# Editing an antibody Fv against a putative acetyltransferase

Our target was a putative acetyltransferase, possibly a single domain of it: MEVIHDKVNNRFVINIDGLDSFVEYSLNEKEMNLYHTYTPPQLRGKGLAEKVVLSAIEYAKENSLKVIPSCSYVAVFMQRHPEYSELLK

We began with this Fv: VH: EVQLVESGGGLVQPGGSLRLSCSASGFNFSHYEMHWVRQVPGKGLVWISFTNPYEDEIAYADSVRGRFIISRDNAKNTLYLEMNNLRGEDTAVYYCARGPGSLDDWGQGTLVTVSS VL: DIQLTQSPDSLAVSLGERATINCKSSQSLKGNVVLAKFFNWYQQRPGQPPRLLIHWVSDRASGVPDRFSGSGFGTDFTLTITSLQAEDVAIYYCQQFLDLIFTFGQGTKLEIK

A model of the two together, with the target as the first chain:
Amino acid sequence: MEVIHDKVNNRFVINIDGLDSFVEYSLNEKEMNLYHTYTPPQLRGKGLAEKVVLSAIEYAKENSLKVIPSCSYVAVFMQRHPEYSELLK
Amino acid sequence: EVQLVESGGGLVQPGGSLRLSCSASGFNFSHYEMHWVRQVPGKGLVWISFTNPYEDEIAYADSVRGRFIISRDNAKNTLYLEMNNLRGEDTAVYYCARGPGSLDDWGQGTLVTVSS
Amino acid sequence: DIQLTQSPDSLAVSLGERATINCKSSQSLKGNVVLAKFFNWYQQRPGQPPRLLIHWVSDRASGVPDRFSGSGFGTDFTLTITSLQAEDVAIYYCQQFLDLIFTFGQGTKLEIK
Repeated sequence: MEVIHDKVNNRFVINIDGLDSFVEYSLNEKEMNLYHTYTPPQLRGKGLAEKVVLSAIEYAKENSLKVIPSCSYVAVFMQRHPEYSELLK
Repeated sequence: EVQLVESGGGLVQPGGSLRLSCSASGFNFSHYEMHWVRQVPGKGLVWISFTNPYEDEIAYADSVRGRFIISRDNAKNTLYLEMNNLRGEDTAVYYCARGPGSLDDWGQGTLVTVSS
Repeated sequence: DIQLTQSPDSLAVSLGERATINCKSSQSLKGNVVLAKFFNWYQQRPGQPPRLLIHWVSDRASGVPDRFSGSGFGTDFTLTITSLQAEDVAIYYCQQFLDLIFTFGQGTKLEIK
């Protein structure tokens, strides 16, 4: 339901019934590198990957970070959402 | 130093099967999308498949869908390509490459020859 | 489906001169600058695997000399090599990533005149 920013594990996560859908990142002063997304097979088709990625993108925007789309899901997300193009390097 | 080393190529008859391996070192293999790309000798590059780190996002070129299976073993830092029902048109040098988006490191390739 | 068409198929350029290779995407990208950014160039020297030269349309990969530059707008992309050197003899490929599709151009062979 709600996306949680797990700063200990560097990920944005939704937990449903003990299963995690998430995007992982690495961070420096200027860049958020979104390098891995995962949605358990049981939770696919519910838009959860989009929600966690969107939350990560909005966090980067609020914190003046550039986004590096280092996995195919995030790269495709950025391709389909040109309103966020100014966040790319 | 990033290294990718393909193996498992060879001569196989049409309809046969072969499994390619790509051993990775010098980077955190479990964090990277990995790709297979092939090249018929004297011809251009053709993308075949990728898998993300957890094998939960996998794509194939139409020409190999249903016949080829990409997989990985992150504990062994190894990428695999299981090739089934091989045809003459599958004859090529097969490269593994590190993604995503751009293929920033490549192996030396392994030759697969499908011939009677 | 995206097709990438390179031009020319081959060219010969004198040492020290400029080489220009064009790549045109069949997919219209007008109004979506993000789609244009997932565009790359590779070099393949004789007997070697491909090597990433340019990613992100215009960013040189690590270890790539300044004489290589990339540019592009819309569906038209260009690789420029200034001050051509003997080691630049190779086949050059453009590549685009769109909607999980990885597409290479047919290649352009560069030779020394």

The site centered on a helical stretch from Ser72 to Arg80, flanked by loops and by strand residues such as His36 and Tyr38. Binder residues carry H: or L: for the heavy or light chain, numbered sequentially along each; target residues have no prefix.

Every structure, and every verdict on binding, came from computation rather than measurement. Each candidate was made from, and compared with, the baseline, the best design so far.

## 1. L:Leu100 to Phe

In CDR-L3, L:Leu100 rested against Val76. The calculation favored Phe, which became the baseline. The ring also reached Ser72 and Tyr73, probably covering more of the helix. Nearby, H:Asp56 gained a hydrogen bond to the Thr39 backbone, while H:Glu57 lost its own to the Tyr73 backbone.

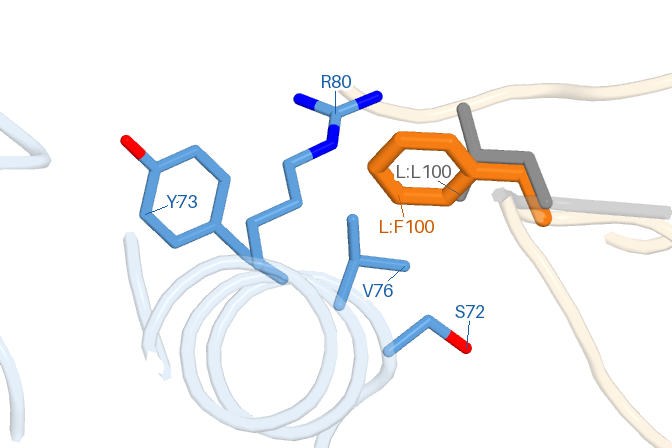
L:Leu100 to Phe beside Ser72, Tyr73 and Val76, with the old side chain gray, the new one orange and target residues blue. Dashes in these pictures mark polar contacts in a single prediction; the text counts only contacts that most of the models share.

## 2. L:Asp99 to Tyr

L:Asp99 formed a salt bridge with Arg80 and a backbone hydrogen bond to Gln79. Predicted binding held level, so Asp stayed. Tyr kept the backbone bond and lay against both residues, perhaps making up for the lost charge pair.

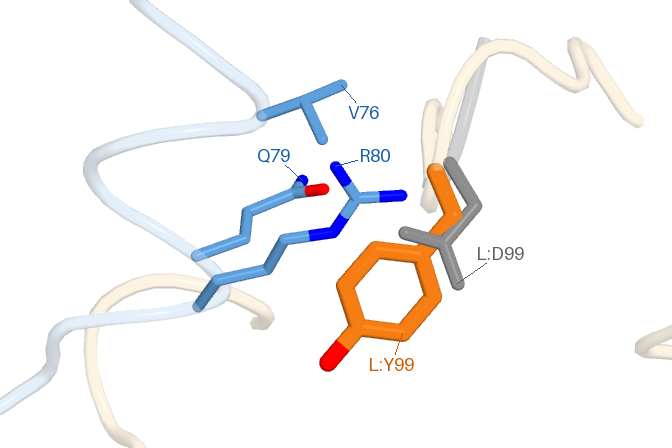
L:Asp99 to Tyr near Gln79 and Arg80.

## 3. L:Phe38 to Ile

This CDR-L1 ring spanned Pro69, Ala75 and Gln79. The candidate was expected to be a weaker binder and was dropped. Ile only grazed Ala75 and Gln79, apparently too short to fill the space.

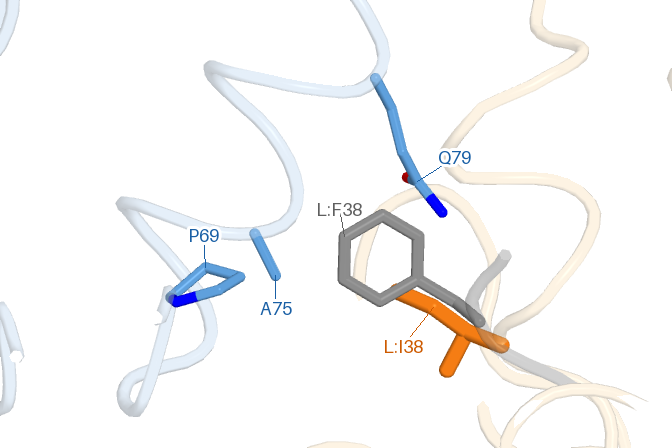
L:Phe38 to Ile with Pro69, Ala75 and Gln79.

## 4. H:Glu57 to Leu

By now H:Glu57, in CDR-H2, only brushed Tyr73. Leu was favored and carried forward. It settled against Ser72 and Tyr73, where a nonpolar side chain plausibly suited the aromatic surface better than an unpaired charge.

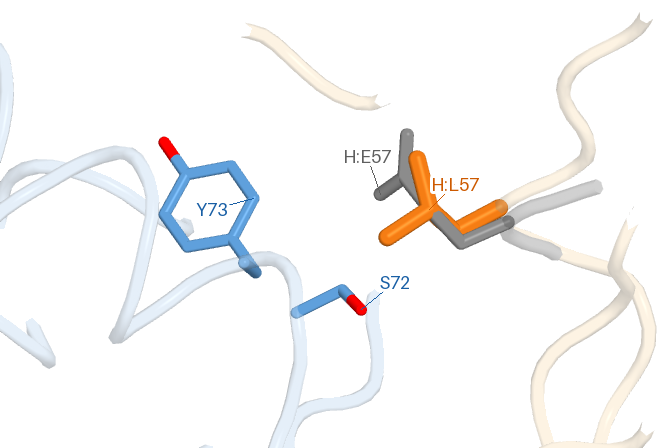
H:Glu57 to Leu beside Ser72 and Tyr73.

## 5. L:Phe100 to Leu

This edit reversed the first, removing the ring from Ser72, Tyr73 and Val76. The calculation disfavored it, and Phe remained. Leu held Ser72 and Val76 but missed Tyr73, suggesting that this reach mattered.

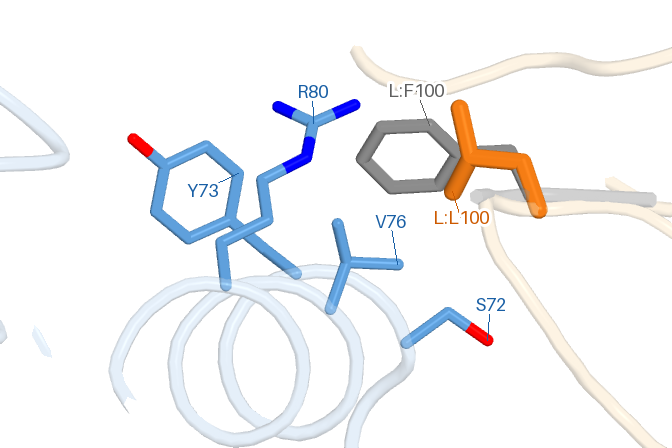
L:Phe100 to Leu with Ser72, Tyr73 and Val76.

## 6. L:Val34 to Phe and L:Phe100 to Tyr

L:Val34, in CDR-L1, lay among Met78, Gln79, Ser85 and Leu88, while L:Phe100 covered Ser72, Tyr73 and Val76. The calculation had no clear preference, and the baseline stood. L:Phe34 gave up Ser85 and L:Tyr100 gave up Tyr73. The pair seemed tolerated, though their separate effects were unknown.

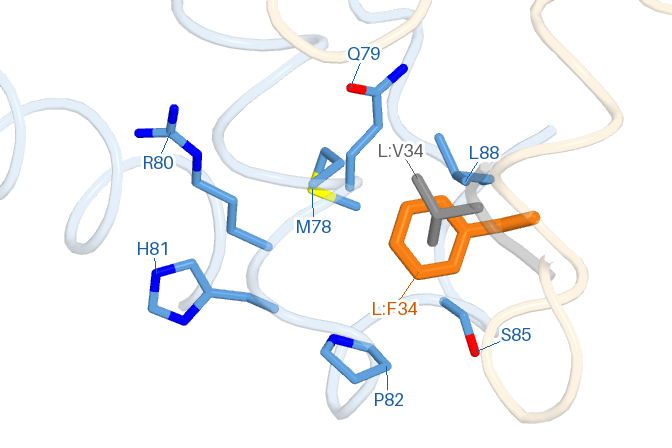
L:Val34 to Phe near Met78, Gln79, Ser85 and Leu88.

## 7. L:Leu98 to Tyr and L:Phe102 to Leu

In CDR-L3, L:Leu98 skimmed Gln79, and L:Phe102 had no lasting contact with the target. This candidate was expected to be a stronger binder, so both edits were kept. Neither new residue added a contact, although H:Glu33 now leaned on Cys71. The direct contacts did not explain the gain.

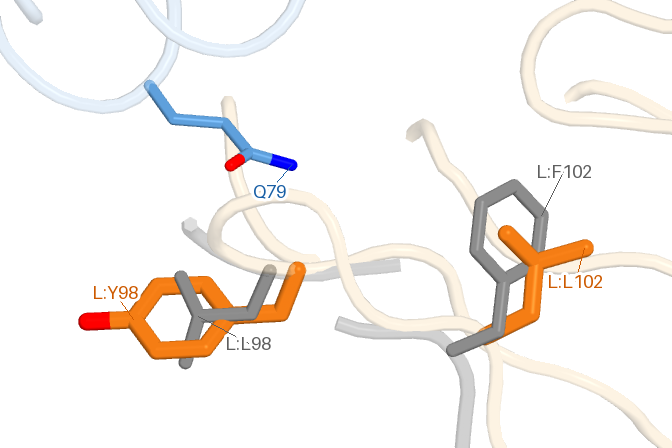
L:Leu98 to Tyr and L:Phe102 to Leu, shown with Gln79.

## 8. H:Pro100 to Leu

This CDR-H3 proline sat against Ser70 and Cys71. Leu was disfavored and set aside. It added Ser72, but L:Phe97 lost Ala75, so the larger side chain may simply have displaced existing packing.

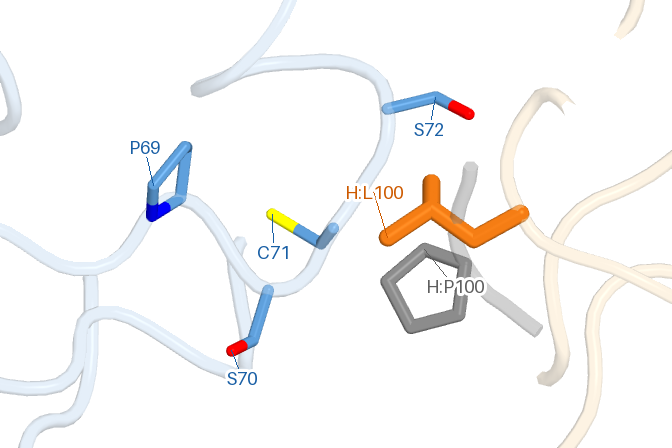
H:Pro100 to Leu beside Ser70, Cys71 and Ser72.

## 9. H:Asn52 to Ser

H:Asn52, in CDR-H2, only just reached Thr37. Expected binding was essentially unchanged, and Asn was retained. Ser made no stable contact, but there was probably little to lose.

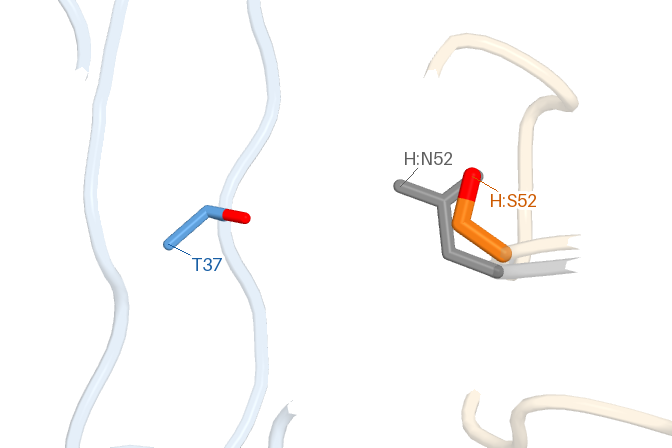
H:Asn52 to Ser near Thr37.

## 10. H:Phe50 to Tyr

Also in CDR-H2, H:Phe50 pressed against Ser72. With Tyr, a weaker binder was expected, so Phe stayed. The same contact persisted, leaving the cause unclear; the added hydroxyl may have been awkward to bury.

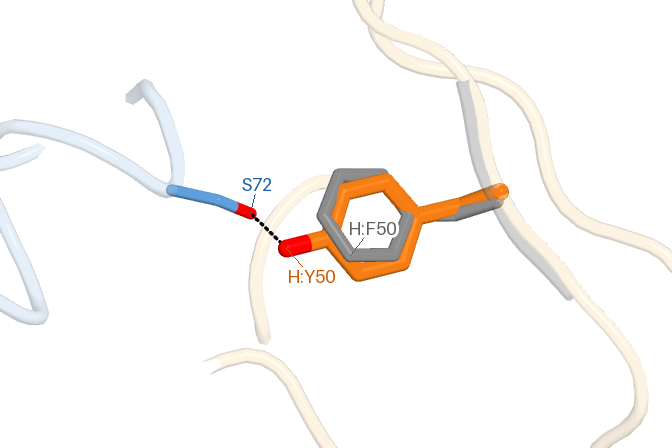
H:Phe50 to Tyr beside Ser72.

## 11. H:Leu57 to Val and L:Phe97 to Thr

H:Leu57 contacted Ser72 and Tyr73. L:Phe97, in CDR-L3, covered Ser72, Ala75 and Val76, with its backbone hydrogen-bonded to Gln79. The calculation strongly disfavored the pair, and it was discarded. H:Val57 fell out of contact, L:Thr97 only grazed Gln79, and the binder shifted, losing packing on Tyr38 and Met78 too. Shrinking both side chains likely undermined the hold on the helix.

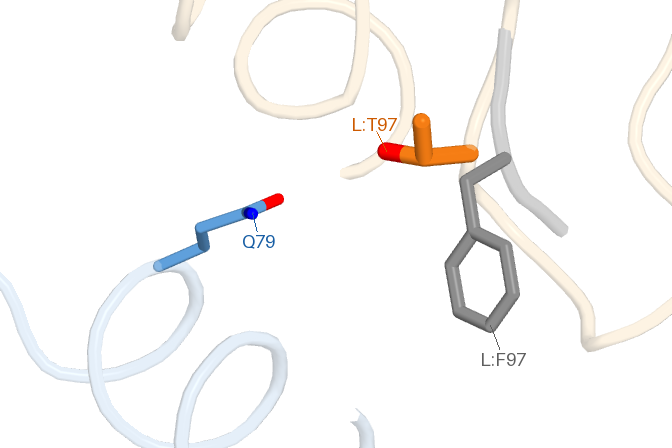
L:Phe97 to Thr near Gln79, with the old binder laid onto the new pose.

## 12. H:Tyr54 to His and H:Pro100 to Met

H:Tyr54, in CDR-H2, lay on Tyr38, and H:Pro100 on Ser70 and Cys71. Predicted binding came out about even, and neither edit was adopted. H:His54 added packing and a hydrogen bond with His36, and H:Met100 extended to Ser72 and Ala75. Meanwhile L:Phe38 lost Pro69 and L:Phe97 lost Ala75, so gains and losses perhaps canceled.

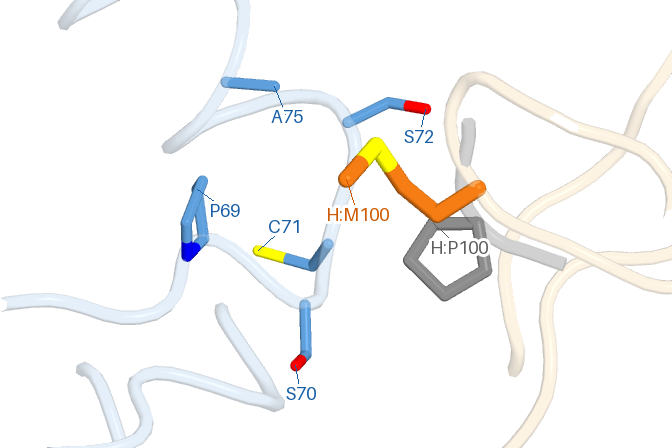
H:Pro100 to Met with Ser70, Cys71, Ser72 and Ala75.

## 13. H:Asp56 to Tyr and L:Asp99 to Trp

H:Asp56, in CDR-H2, touched Tyr38 and hydrogen-bonded to the Thr39 backbone; L:Asp99 engaged Gln79 and Arg80. This candidate was disfavored, and both aspartates remained. The hydrogen bonds survived, but H:Tyr56 traded Tyr38 for Arg44, and L:Trp99 replaced the salt bridge with packing on Val76 and Arg80. Removing acids near arginines may have hurt, although L:Asp99 alone had proved replaceable.

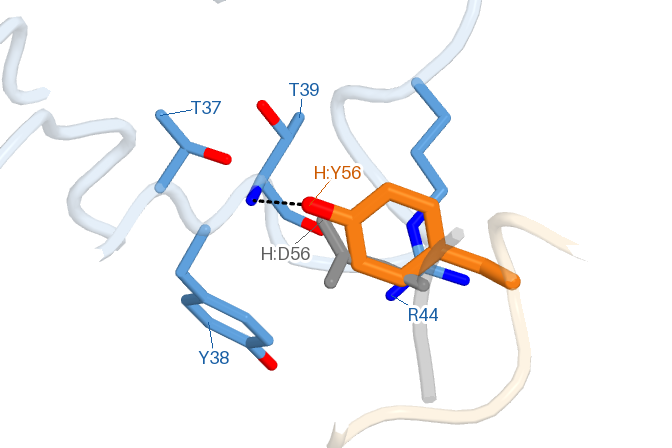
H:Asp56 to Tyr near Tyr38, Thr39 and Arg44.

## 14. H:Leu57 to Phe and L:Asn32 to Ser

H:Leu57 rested on Ser72 and Tyr73, while L:Asn32, in CDR-L1, lightly touched Gln79 and Pro82. A much weaker binder was expected, and the baseline held. Neither replacement stayed in contact with the target. Like Val before it, Phe seemed a poor fit at H:57, though the second edit could share the blame.

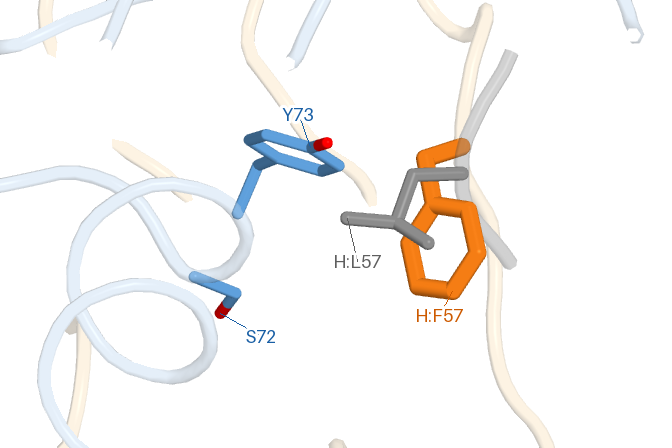
H:Leu57 to Phe with Ser72 and Tyr73.

## 15. L:Phe100 to Trp

L:Phe100 still lay across Ser72, Tyr73 and Val76. The calculation disfavored Trp, so it went no further. It touched the same residues, which left the loss unexplained; possibly the larger ring fitted less comfortably.

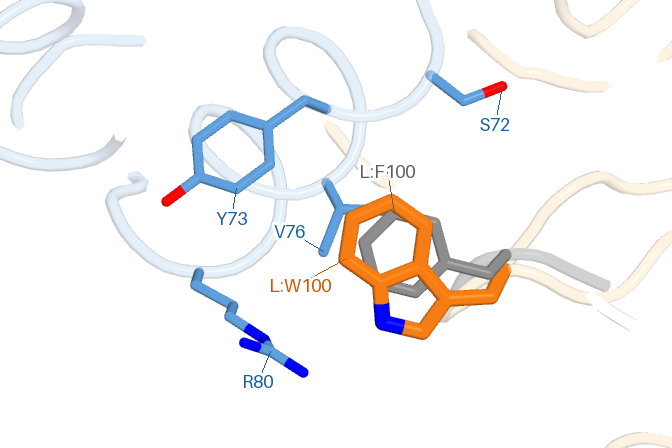
L:Phe100 to Trp beside Ser72, Tyr73 and Val76.

## 16. L:Phe97 to Val

Here L:Phe97, with its packing on Ser72, Ala75 and Val76 and its backbone bond to Gln79, was edited alone. The result was expected to be a weaker binder, and Phe was kept. Only the backbone bond remained, pointing to the ring's packing as a real contribution.

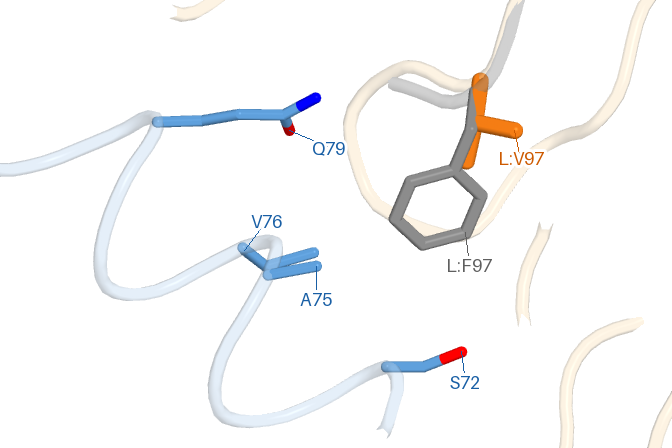
L:Phe97 to Val with Ser72, Ala75, Val76 and Gln79.

## 17. H:Asp56 to Ile and L:Val34 to Leu

H:Asp56 engaged Tyr38 and Thr39, and L:Val34 nestled among Met78, Gln79, Pro82, Ser85 and Leu88. These edits were heavily disfavored and left behind. H:Ile56 touched Tyr38 and Arg44 but lost the Thr39 hydrogen bond, while L:Leu34 kept only Gln79. Either loss could have contributed.

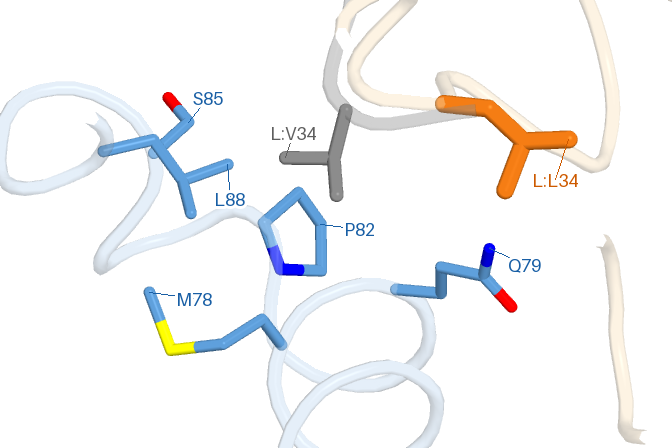
L:Val34 to Leu with Met78, Gln79, Pro82, Ser85 and Leu88.

## 18. H:Gly101 to Thr and L:Val33 to Ser

H:Gly101, in CDR-H3, brushed Ser72, and L:Val33, in CDR-L1, brushed Ser85. The calculation favored this pair, and both joined the baseline. H:Thr101 grazed Ala75 and L:Ser33 still grazed Ser85, while L:Phe97 gained packing on Gln79 and H:Leu57 lost Ser72. Any benefit was probably indirect and could not be assigned to either edit.

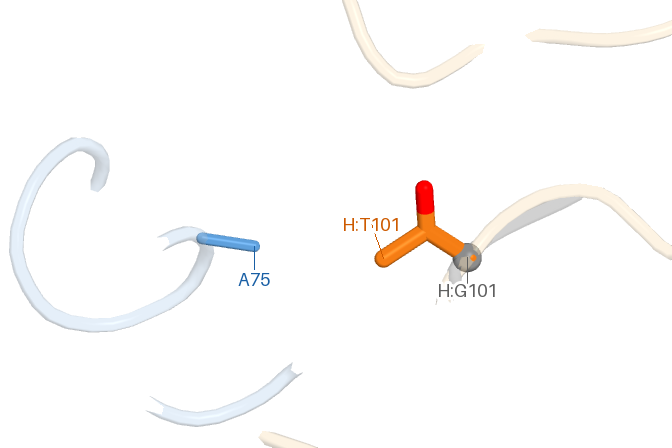
H:Gly101 to Thr near Ala75.

## What this target wants

That last candidate was the best overall: VH: EVQLVESGGGLVQPGGSLRLSCSASGFNFSHYEMHWVRQVPGKGLVWISFTNPYEDLIAYADSVRGRFIISRDNAKNTLYLEMNNLRGEDTAVYYCARGPTSLDDWGQGTLVTVSS VL: DIQLTQSPDSLAVSLGERATINCKSSQSLKGNSVLAKFFNWYQQRPGQPPRLLIHWVSDRASGVPDRFSGSGFGTDFTLTITSLQAEDVAIYYCQQFYDFILTFGQGTKLEIK

It carried H:Leu57, H:Thr101, L:Ser33, L:Tyr98, L:Phe100 and L:Leu102. Its interface was confidently modeled, and it was expected to be a much stronger binder than the starting Fv.

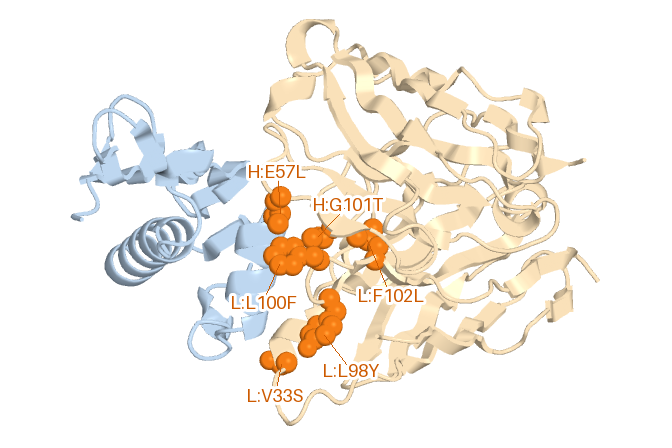
The final complex, with the target pale blue, the binder pale orange and side chains that differ from the start as orange spheres.

The predictions favored well-fitted nonpolar cover on the helix: Phe at L:100 across Ser72, Tyr73 and Val76, Phe at L:97 and L:38 around Ala75 and Gln79, Phe at H:50 against Ser72, and Leu at H:57 against Tyr73.

Around that core, the favored design retained H:Glu33 hydrogen-bonded to Ser72, H:Pro100 on Ser70 and Cys71, H:Asp56 at the Thr39 backbone, and L:Val34 by Met78 and Leu88. H:Glu33 was never varied, and the last two were changed only in paired edits. L:99 accepted Asp or Tyr, and H:52 Asn or Ser.

The calculations argued against shrinking the rings at L:38, L:97 and L:100, and equally against Trp at L:100, Tyr at H:50 or Leu at H:100. Extra bulk was favored where it appeared to reach new target surface without crowding what was already there.